The target is a head-tail adaptor protein from Weissella, possibly just one domain of it. The site combines a short helix, neighbouring strands, a positively charged loop and the N-terminus, and the binder is a 124-residue nanobody. Every outcome here is a prediction drawn from modelled target-binder complexes, and neither structures nor binding have been measured.

Target: MRYNQRAKIVTRTYDVVDPDNDYEESISDWLPARITGVSIAMSMQIFGKANSTASAVHFKGNIYGIEGVIVDGIKRKPQAIFRARKNTIVIVSEA

Starting binder: QVQLQESGGGLVQAGESLRLSCAASGGTGYLVNMGWFRQAPGKEREFVASINLLEDTTYAMDFVKGRFTISRDNSKNTLYLQMNSLKPEDTAVYYCAASNEVEPTTDPDEYDYWGQGTQVTVSS

A model of the two together, with the target as the first chain:
């Protein structure tokens, strides 16, 4: 597999001093990524229908706390996240 | 917890075919990679073939290419192994395995979920 594309990860943190307030987004540096389509069967499981705008964004390693992914300058909300020891896959679609 | 249950094993003559099934149930409902391993008496567990359920791509060892086909039923959580042109050397217990790792791997330690196995016996 080739991780020759790039994407960023968005995480959220709460103010520790005042946890009832708003939170800040934390944006990673560019990460190596592999961006692929999503099988029809997997789209049916995730979206309840075939979704041709769905993409899988693959990152190396086991990544926690993902609240968003930035691809081509566009922040996308994760629709599903698959995490394993060697990869993390974030399923996104067009807003 | 994800549970895998194999079926379809049995005794056949050399040259015949069998189709193994692996039903997945329980757990979170999403599996990325599923595959088949086999273990002959006195040997280590050996990778046969796998399918990436996210991309519908397959990987198989050279010794089974052209004879075995891995597939799945899109409407069911069921994995299949169609075994054609069976040889006595294919005699083994066949295990279904699954992982959320996306890359195919022949290392059984990289698979997190395992079935109980189904016996395939090919007589000459």
């Amino acid at each position: 597999m080739r991780y020759n594309q790039r994407a960023k990860i968005v995480t959220r943190t709460y103010d520790v001093v005042d946890p009832d307030n708003d939170y800040e987004e934390s944006i990673s540096d560019w990460l190596p990524a592999r961006i692929t389509g999503v099988s029809i069967a997997m789209s049916m499981q995730i979206f309840g229908k075939a979704n041709s705008t769905a993409s899988a964004v693959h990152f190396k390693g086991n990544i926690y706390g993902i609240e968003g992914v930035i691809v081509d300058g566009i922040k996308r909300k994760p629709q599903a996240i698959f995490r394993a020891r060697k990869n993390t896959i974030v399923i996104v679609s067009e807003a | 917890q994800v549970q895998l249950q194999e079926s379809g094993g049995g005794l056949v003559q050399a040259g015949e075919s069998l189709r193994l099934s692996c039903a997945a149930s329980g757990g979170t409902g999403y599996l990325v990679n599923m595959g088949w391993f086999r273990q002959a008496p006195g040997k280590e567990r050996e990778f046969v073939a796998s399918i990436n359920l996210l991309e519908d791509t397959t990987y198989a060892m050279d010794f089974v290419k052209g004879r075995f086909t891995i597939s799945r039923d899109n409407s069911k959580n069921t994995l299949y192994l169609q075994m054609n042109s069976l040889k006595p050397e294919d005699t083994a217990v066949y295990y279904c395995a699954a992982s959320n790792e996306v890359e195919p791997t022949t290392d059984p330690d990289e698979y997190d979920y395992w079935g109980q196995g189904t016996q395939v016996t090919v007589s000459s």

Numbering runs sequentially along each chain, with no antibody scheme. At the start, binder CDR1 lies against target M42, Q45, I46 and F82, CDR2 pairs with the backbone of S39, and CDR3 runs along A84 to N87. Each design modifies the template, meaning the best binder so far.

Applied to the starting binder, D56N+V102Y is predicted to be highly beneficial. In CDR3, V102 touches target M1, N87 and I89. Tyrosine keeps M1, I89 and the backbone hydrogen bond to N87, and its longer ring reaches H58. Position 56 in CDR2 only grazes S39 either way. Elsewhere, binder V32 gains target I89 and N100 gains F82, while E55 loses its salt bridge to R34. The ring is the likelier cause, though the changes come together. This becomes the template.

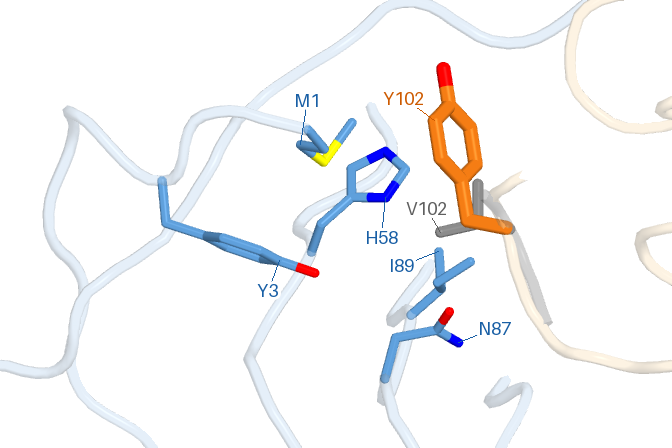
V102Y beside target M1, H58, N87 and I89, with the old side chain gray, the new one orange and target residues blue. In every panel, a dashed line is a polar contact in that particular model; the text counts only contacts that most of the models share.

Next is V32W+Y102I, probably far looser than the template. V32 in CDR1 sits against target F82 and I89, whereas tryptophan meets M42. I102 touches F82, giving up all of tyrosine's contacts. The binder settles differently, regaining the R34 salt bridge but loosening L54's hold on S39 and I89. Tryptophan may simply be too bulky here.

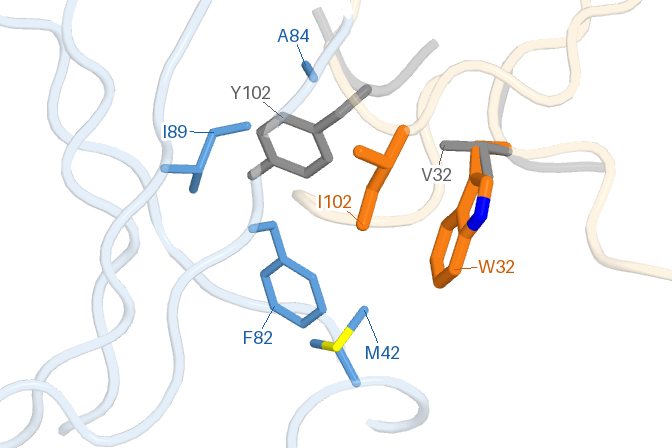
V32W+Y102I near target M42, F82 and I89, with the old binder laid onto the new pose.

With E101Y+E110D, the complex is likely much looser. In the template, these CDR3 glutamates hold the target's basic loop: E101 hydrogen-bonds to the backbone of R85 and K86, and E110 forms salt bridges with both. The variant cannot be placed reliably. Tyrosine removes a charge and aspartate shortens the reach, and either could matter.

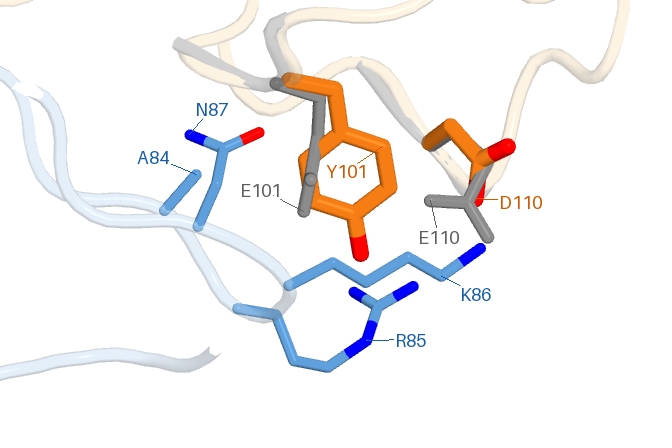
E101Y+E110D near target A84 to N87, with the variant laid onto the earlier pose.

The L31F variant is predicted to engage the target more strongly. Both side chains at this CDR1 position only brush target M42 and F82, and binder Y30 actually loses its hydrogen bond to the Q45 backbone. The contacts don't explain the gain, though the ring might steady the loop. F31 joins the template.

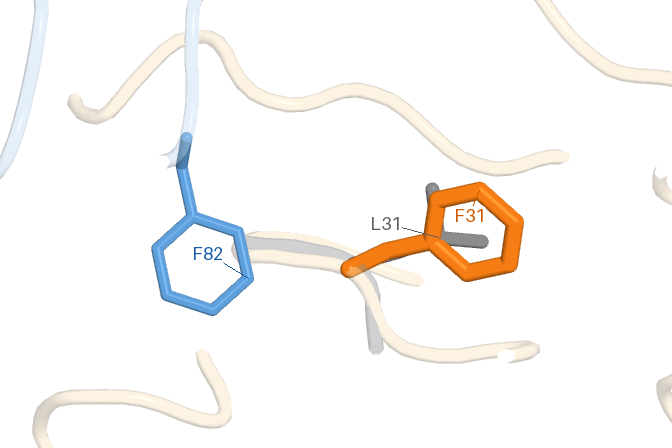
L31F beside target F82.

Carrying E103Q, the binder is expected to be severely impaired. E103 in CDR3 hydrogen-bonds to the backbone of target M1, and with glutamine no dependable complex emerges. The two are nearly the same size, so I suspect the lost negative charge, close to the N-terminus and basic loop.

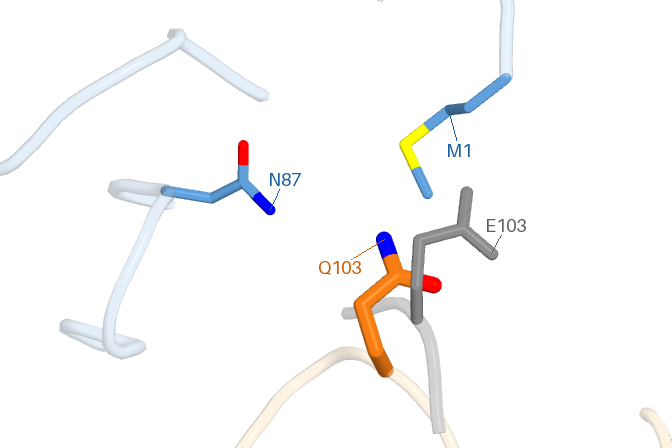
E103Q beside target M1 and N87.

If we introduce Y30F+L53K, we should expect much looser binding. Binder Y30 rests against target Q45, I46 and F82, while L53 in CDR2 hydrogen-bonds to S39 through its backbone. The variant's placement is uncertain. Phenylalanine drops only a hydroxyl, so a new charge near the greasy helix face seems the likelier problem, but neither change is tested alone.

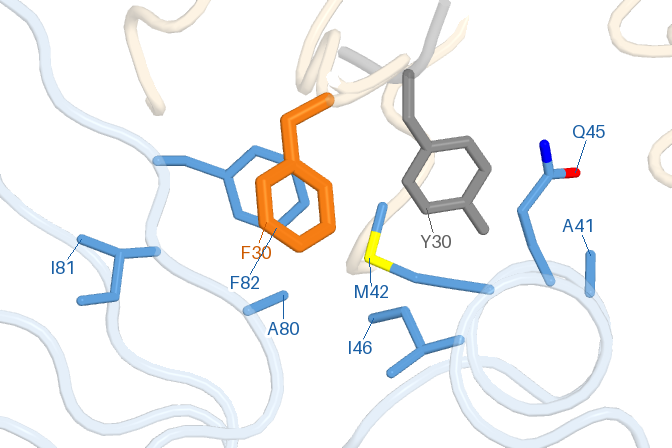
Y30F near target Q45, I46 and F82, with the variant laid onto the earlier pose.

Y30S+Y102V is predicted to be detrimental. Serine hydrogen-bonds to target Q45 but is too short for I46 and F82. Returning to V102 keeps M1, I89 and the N87 bond but gives up H58, and binder E103 loses its bond to M1. The new polar contact apparently cannot pay for the lost packing.

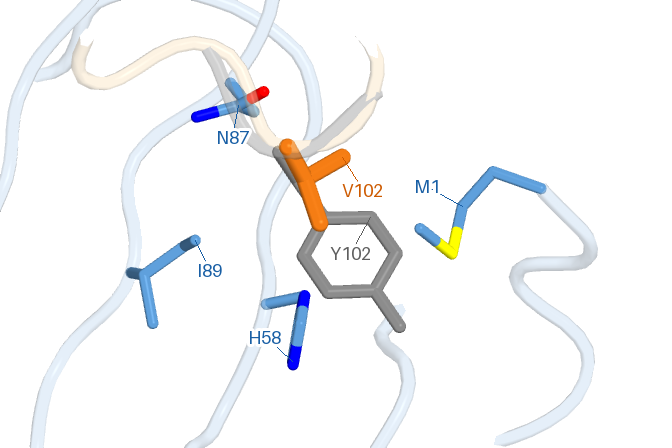
Y102V beside target M1, H58, N87 and I89.

L54V+D109T is probably far looser than the template. L54 is CDR2's anchor, nestled among target V38, M42, A56 and I89 while its backbone pairs with S39. Binder D109, in CDR3, only skims R85. No trustworthy arrangement results, plausibly because valine underfills that hollow, although the lost charge may contribute.

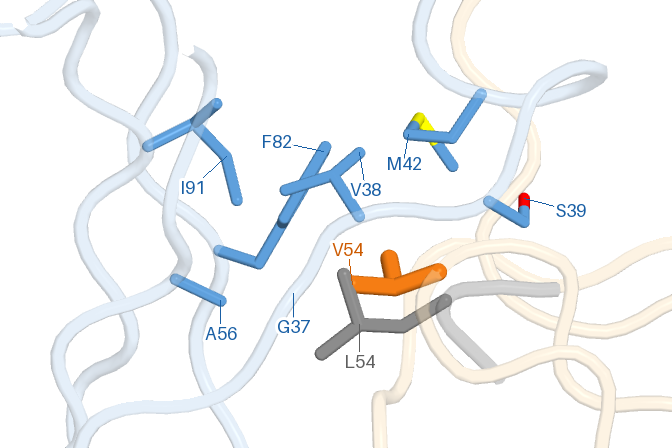
L54V among target V38, S39, M42 and A56.

The complex bearing L53P+Y102D is likely much looser. Proline preserves the backbone bond to target S39. Aspartate loses tyrosine's contact with M1 but keeps I89 and the N87 bond, hydrogen-bonds to H58 and forms a salt bridge with R34, as binder E55 now does too. Extra polar contacts evidently guarantee nothing. Burying a charge may be costly, or proline may strain CDR2.

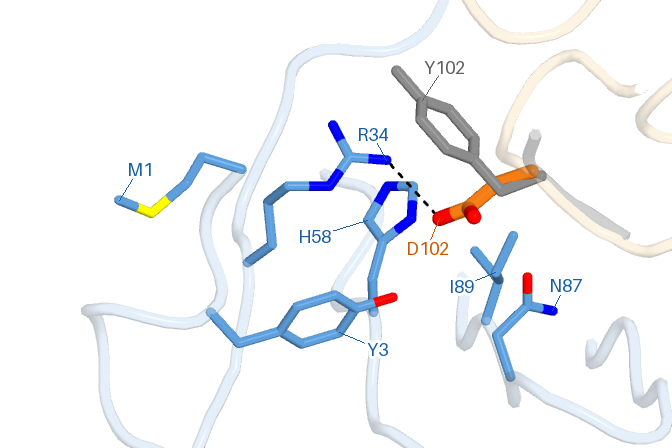
Y102D beside target M1, R34, H58, N87 and I89.

The Y30M+E103D variant is predicted to engage the target more strongly. Methionine covers the same target residues as tyrosine, Q45, I46 and F82, perhaps fitting them more flexibly. D103 keeps the negative charge but exchanges the M1 bond for a faint contact with K86, so that bond looks dispensable. The credit can't be divided, and both changes enter the template.

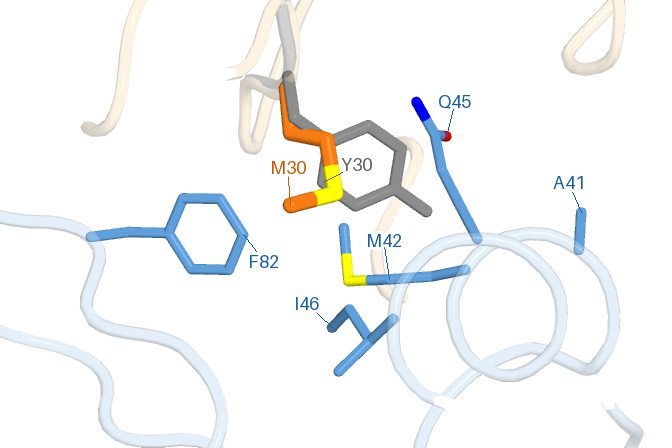
Y30M beside target M42, Q45, I46 and F82.

Carrying L53I+N56S, the binder is expected to be about unchanged. Isoleucine keeps the backbone bond to target S39 and adds contact with M42, while serine stays peripheral, near S39 and A41. Framework residue N74 gains a backbone hydrogen bond to Q45. These additions bring no clear advantage, so the template stays.

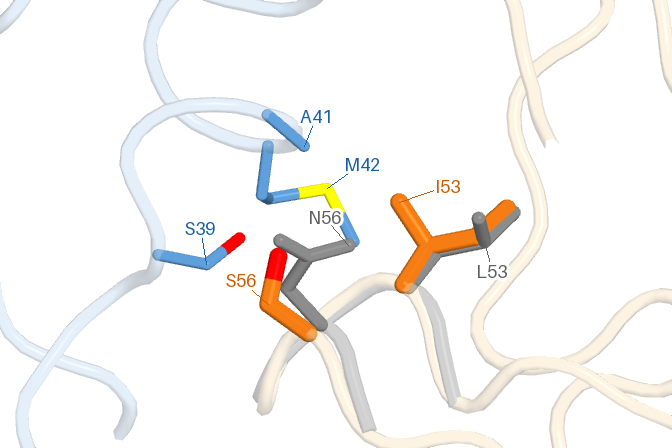
L53I+N56S beside target S39, A41 and M42.

Introduce G29S+F31T, and the prediction is much looser binding. In CDR1, G29 only grazes target Q45, and F31 is marginal to M42 and F82, yet the variant finds no convincing position. The loop's shape may depend on glycine's flexibility, the ring's bulk, or both.

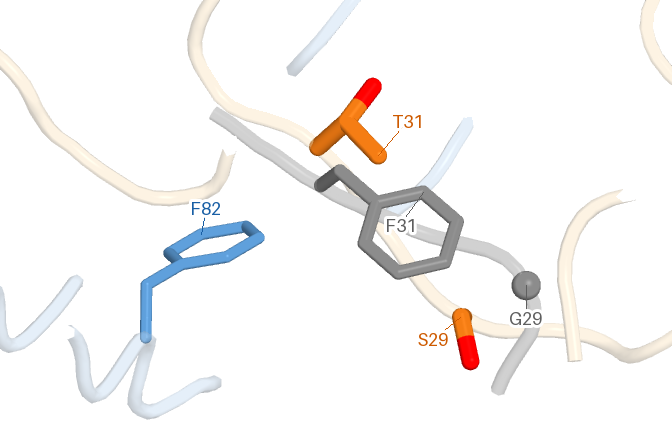
G29S+F31T near target F82.

L54V+Y102G is predicted to be strongly detrimental. The backbone bonds to target S39 and N87 survive, but valine loses all of leucine's packing, and glycine leaves M1, H58 and I89 without tyrosine's cover. Binder E55 picks up R34 and T36, and D103 touches M1, without making up the difference. Backbone pairing seems to need side-chain packing around it.

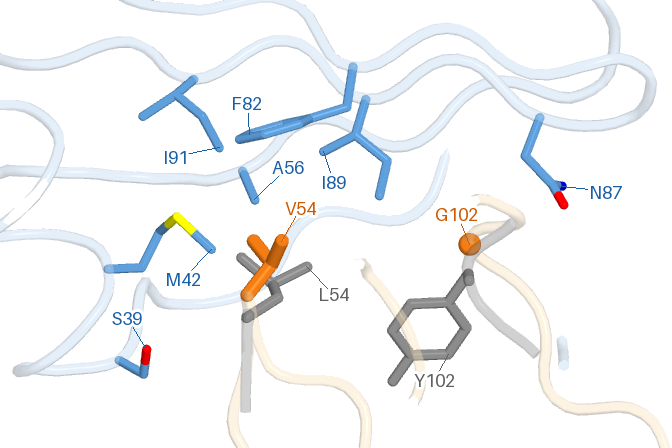
L54V+Y102G among target S39, M42, A56, N87 and I89.

V32Y+D103Y is probably far looser than the template. It replaces the compact valine against target F82 and I89 and removes the acid near K86, and the modelled complex is unreliable. This fits both crowding at binder position 32, as with tryptophan, and a need for charge at 103, as with glutamine.

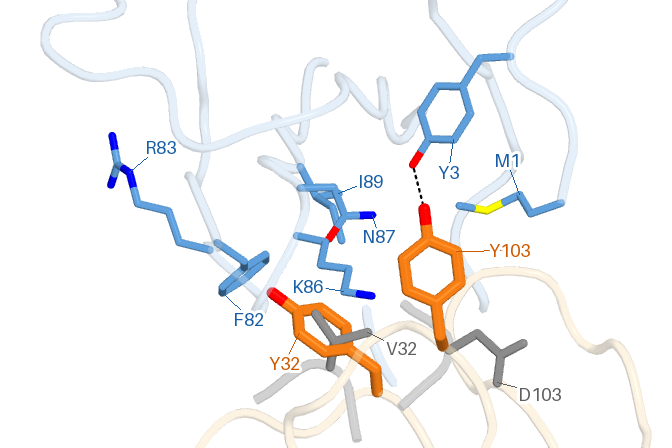
V32Y+D103Y near target M1, F82, K86 and I89.

With N100S, the complex is likely much looser. N100 in CDR3 lies against target F82 and bonds to N87 through its backbone. Serine could in principle keep that bond, yet it yields no credible pose. As this is a lone change, asparagine's side chain appears to matter, whether for packing or for shaping the loop.

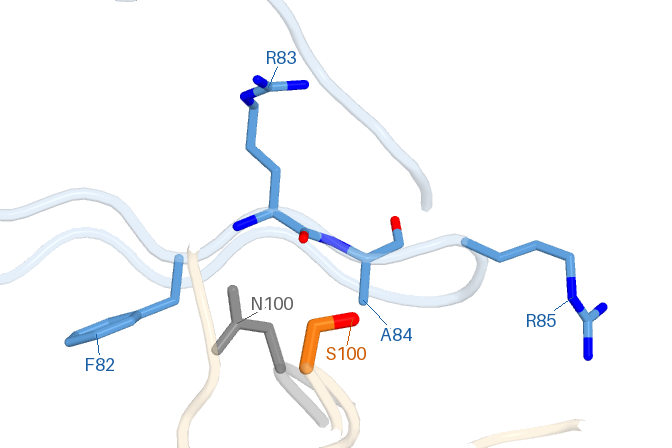
N100S near target F82 to R85, with the variant laid onto the earlier pose.

The N56S+E101V variant is predicted to engage the target far less strongly. Binder N56 is only lightly in touch with S39, whereas E101 lies against A84 and K86 and bonds to the loop's backbone, which valine's side chain cannot do. The variant's position is unresolved. Since N56S was tolerated alongside L53I, losing the glutamate is the probable cause.

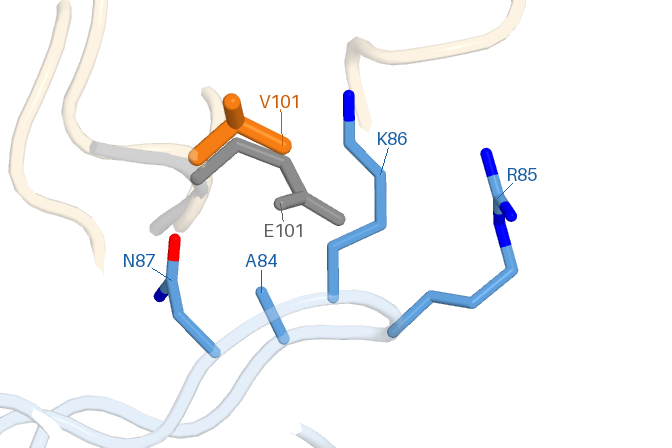
E101V near target A84 to N87, with the variant laid onto the earlier pose.

The best design overall carries Y30M+L31F+D56N+V102Y+E103D. It is predicted to bind far better than the starting nanobody, with a confidently modelled interface.

Final binder: QVQLQESGGGLVQAGESLRLSCAASGGTGMFVNMGWFRQAPGKEREFVASINLLENTTYAMDFVKGRFTISRDNSKNTLYLQMNSLKPEDTAVYYCAASNEYDPTTDPDEYDYWGQGTQVTVSS

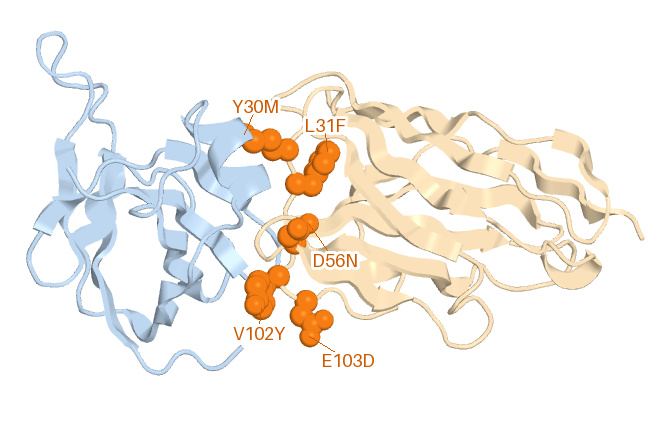
The final complex, with the target pale blue, the binder pale orange and side chains that differ from the start as orange spheres.

For this target, the predictions favor hydrophobic side chains of the right size around backbone hydrogen bonds to S39 and N87. On the binder, that means leucine at 54 for the V38, M42, A56 and I89 hollow, compact valine at 32 against F82 and I89, and tyrosine at 102 spanning M1, H58 and I89. Position 30 suits a sizeable residue such as methionine that reaches I46 and F82, with phenylalanine next door at 31 and asparagine kept at 100. The basic R85 and K86 loop favors glutamates at 101 and 110, with an acid nearby at 103.

The predictions argue against aromatics at 32, shrinking 54 or 102, neutralizing 101 or 103, and trading packing for polar contacts such as a salt bridge to R34. Many of these lessons rest on paired changes, so they are less certain than those from L31F, E103Q and N100S.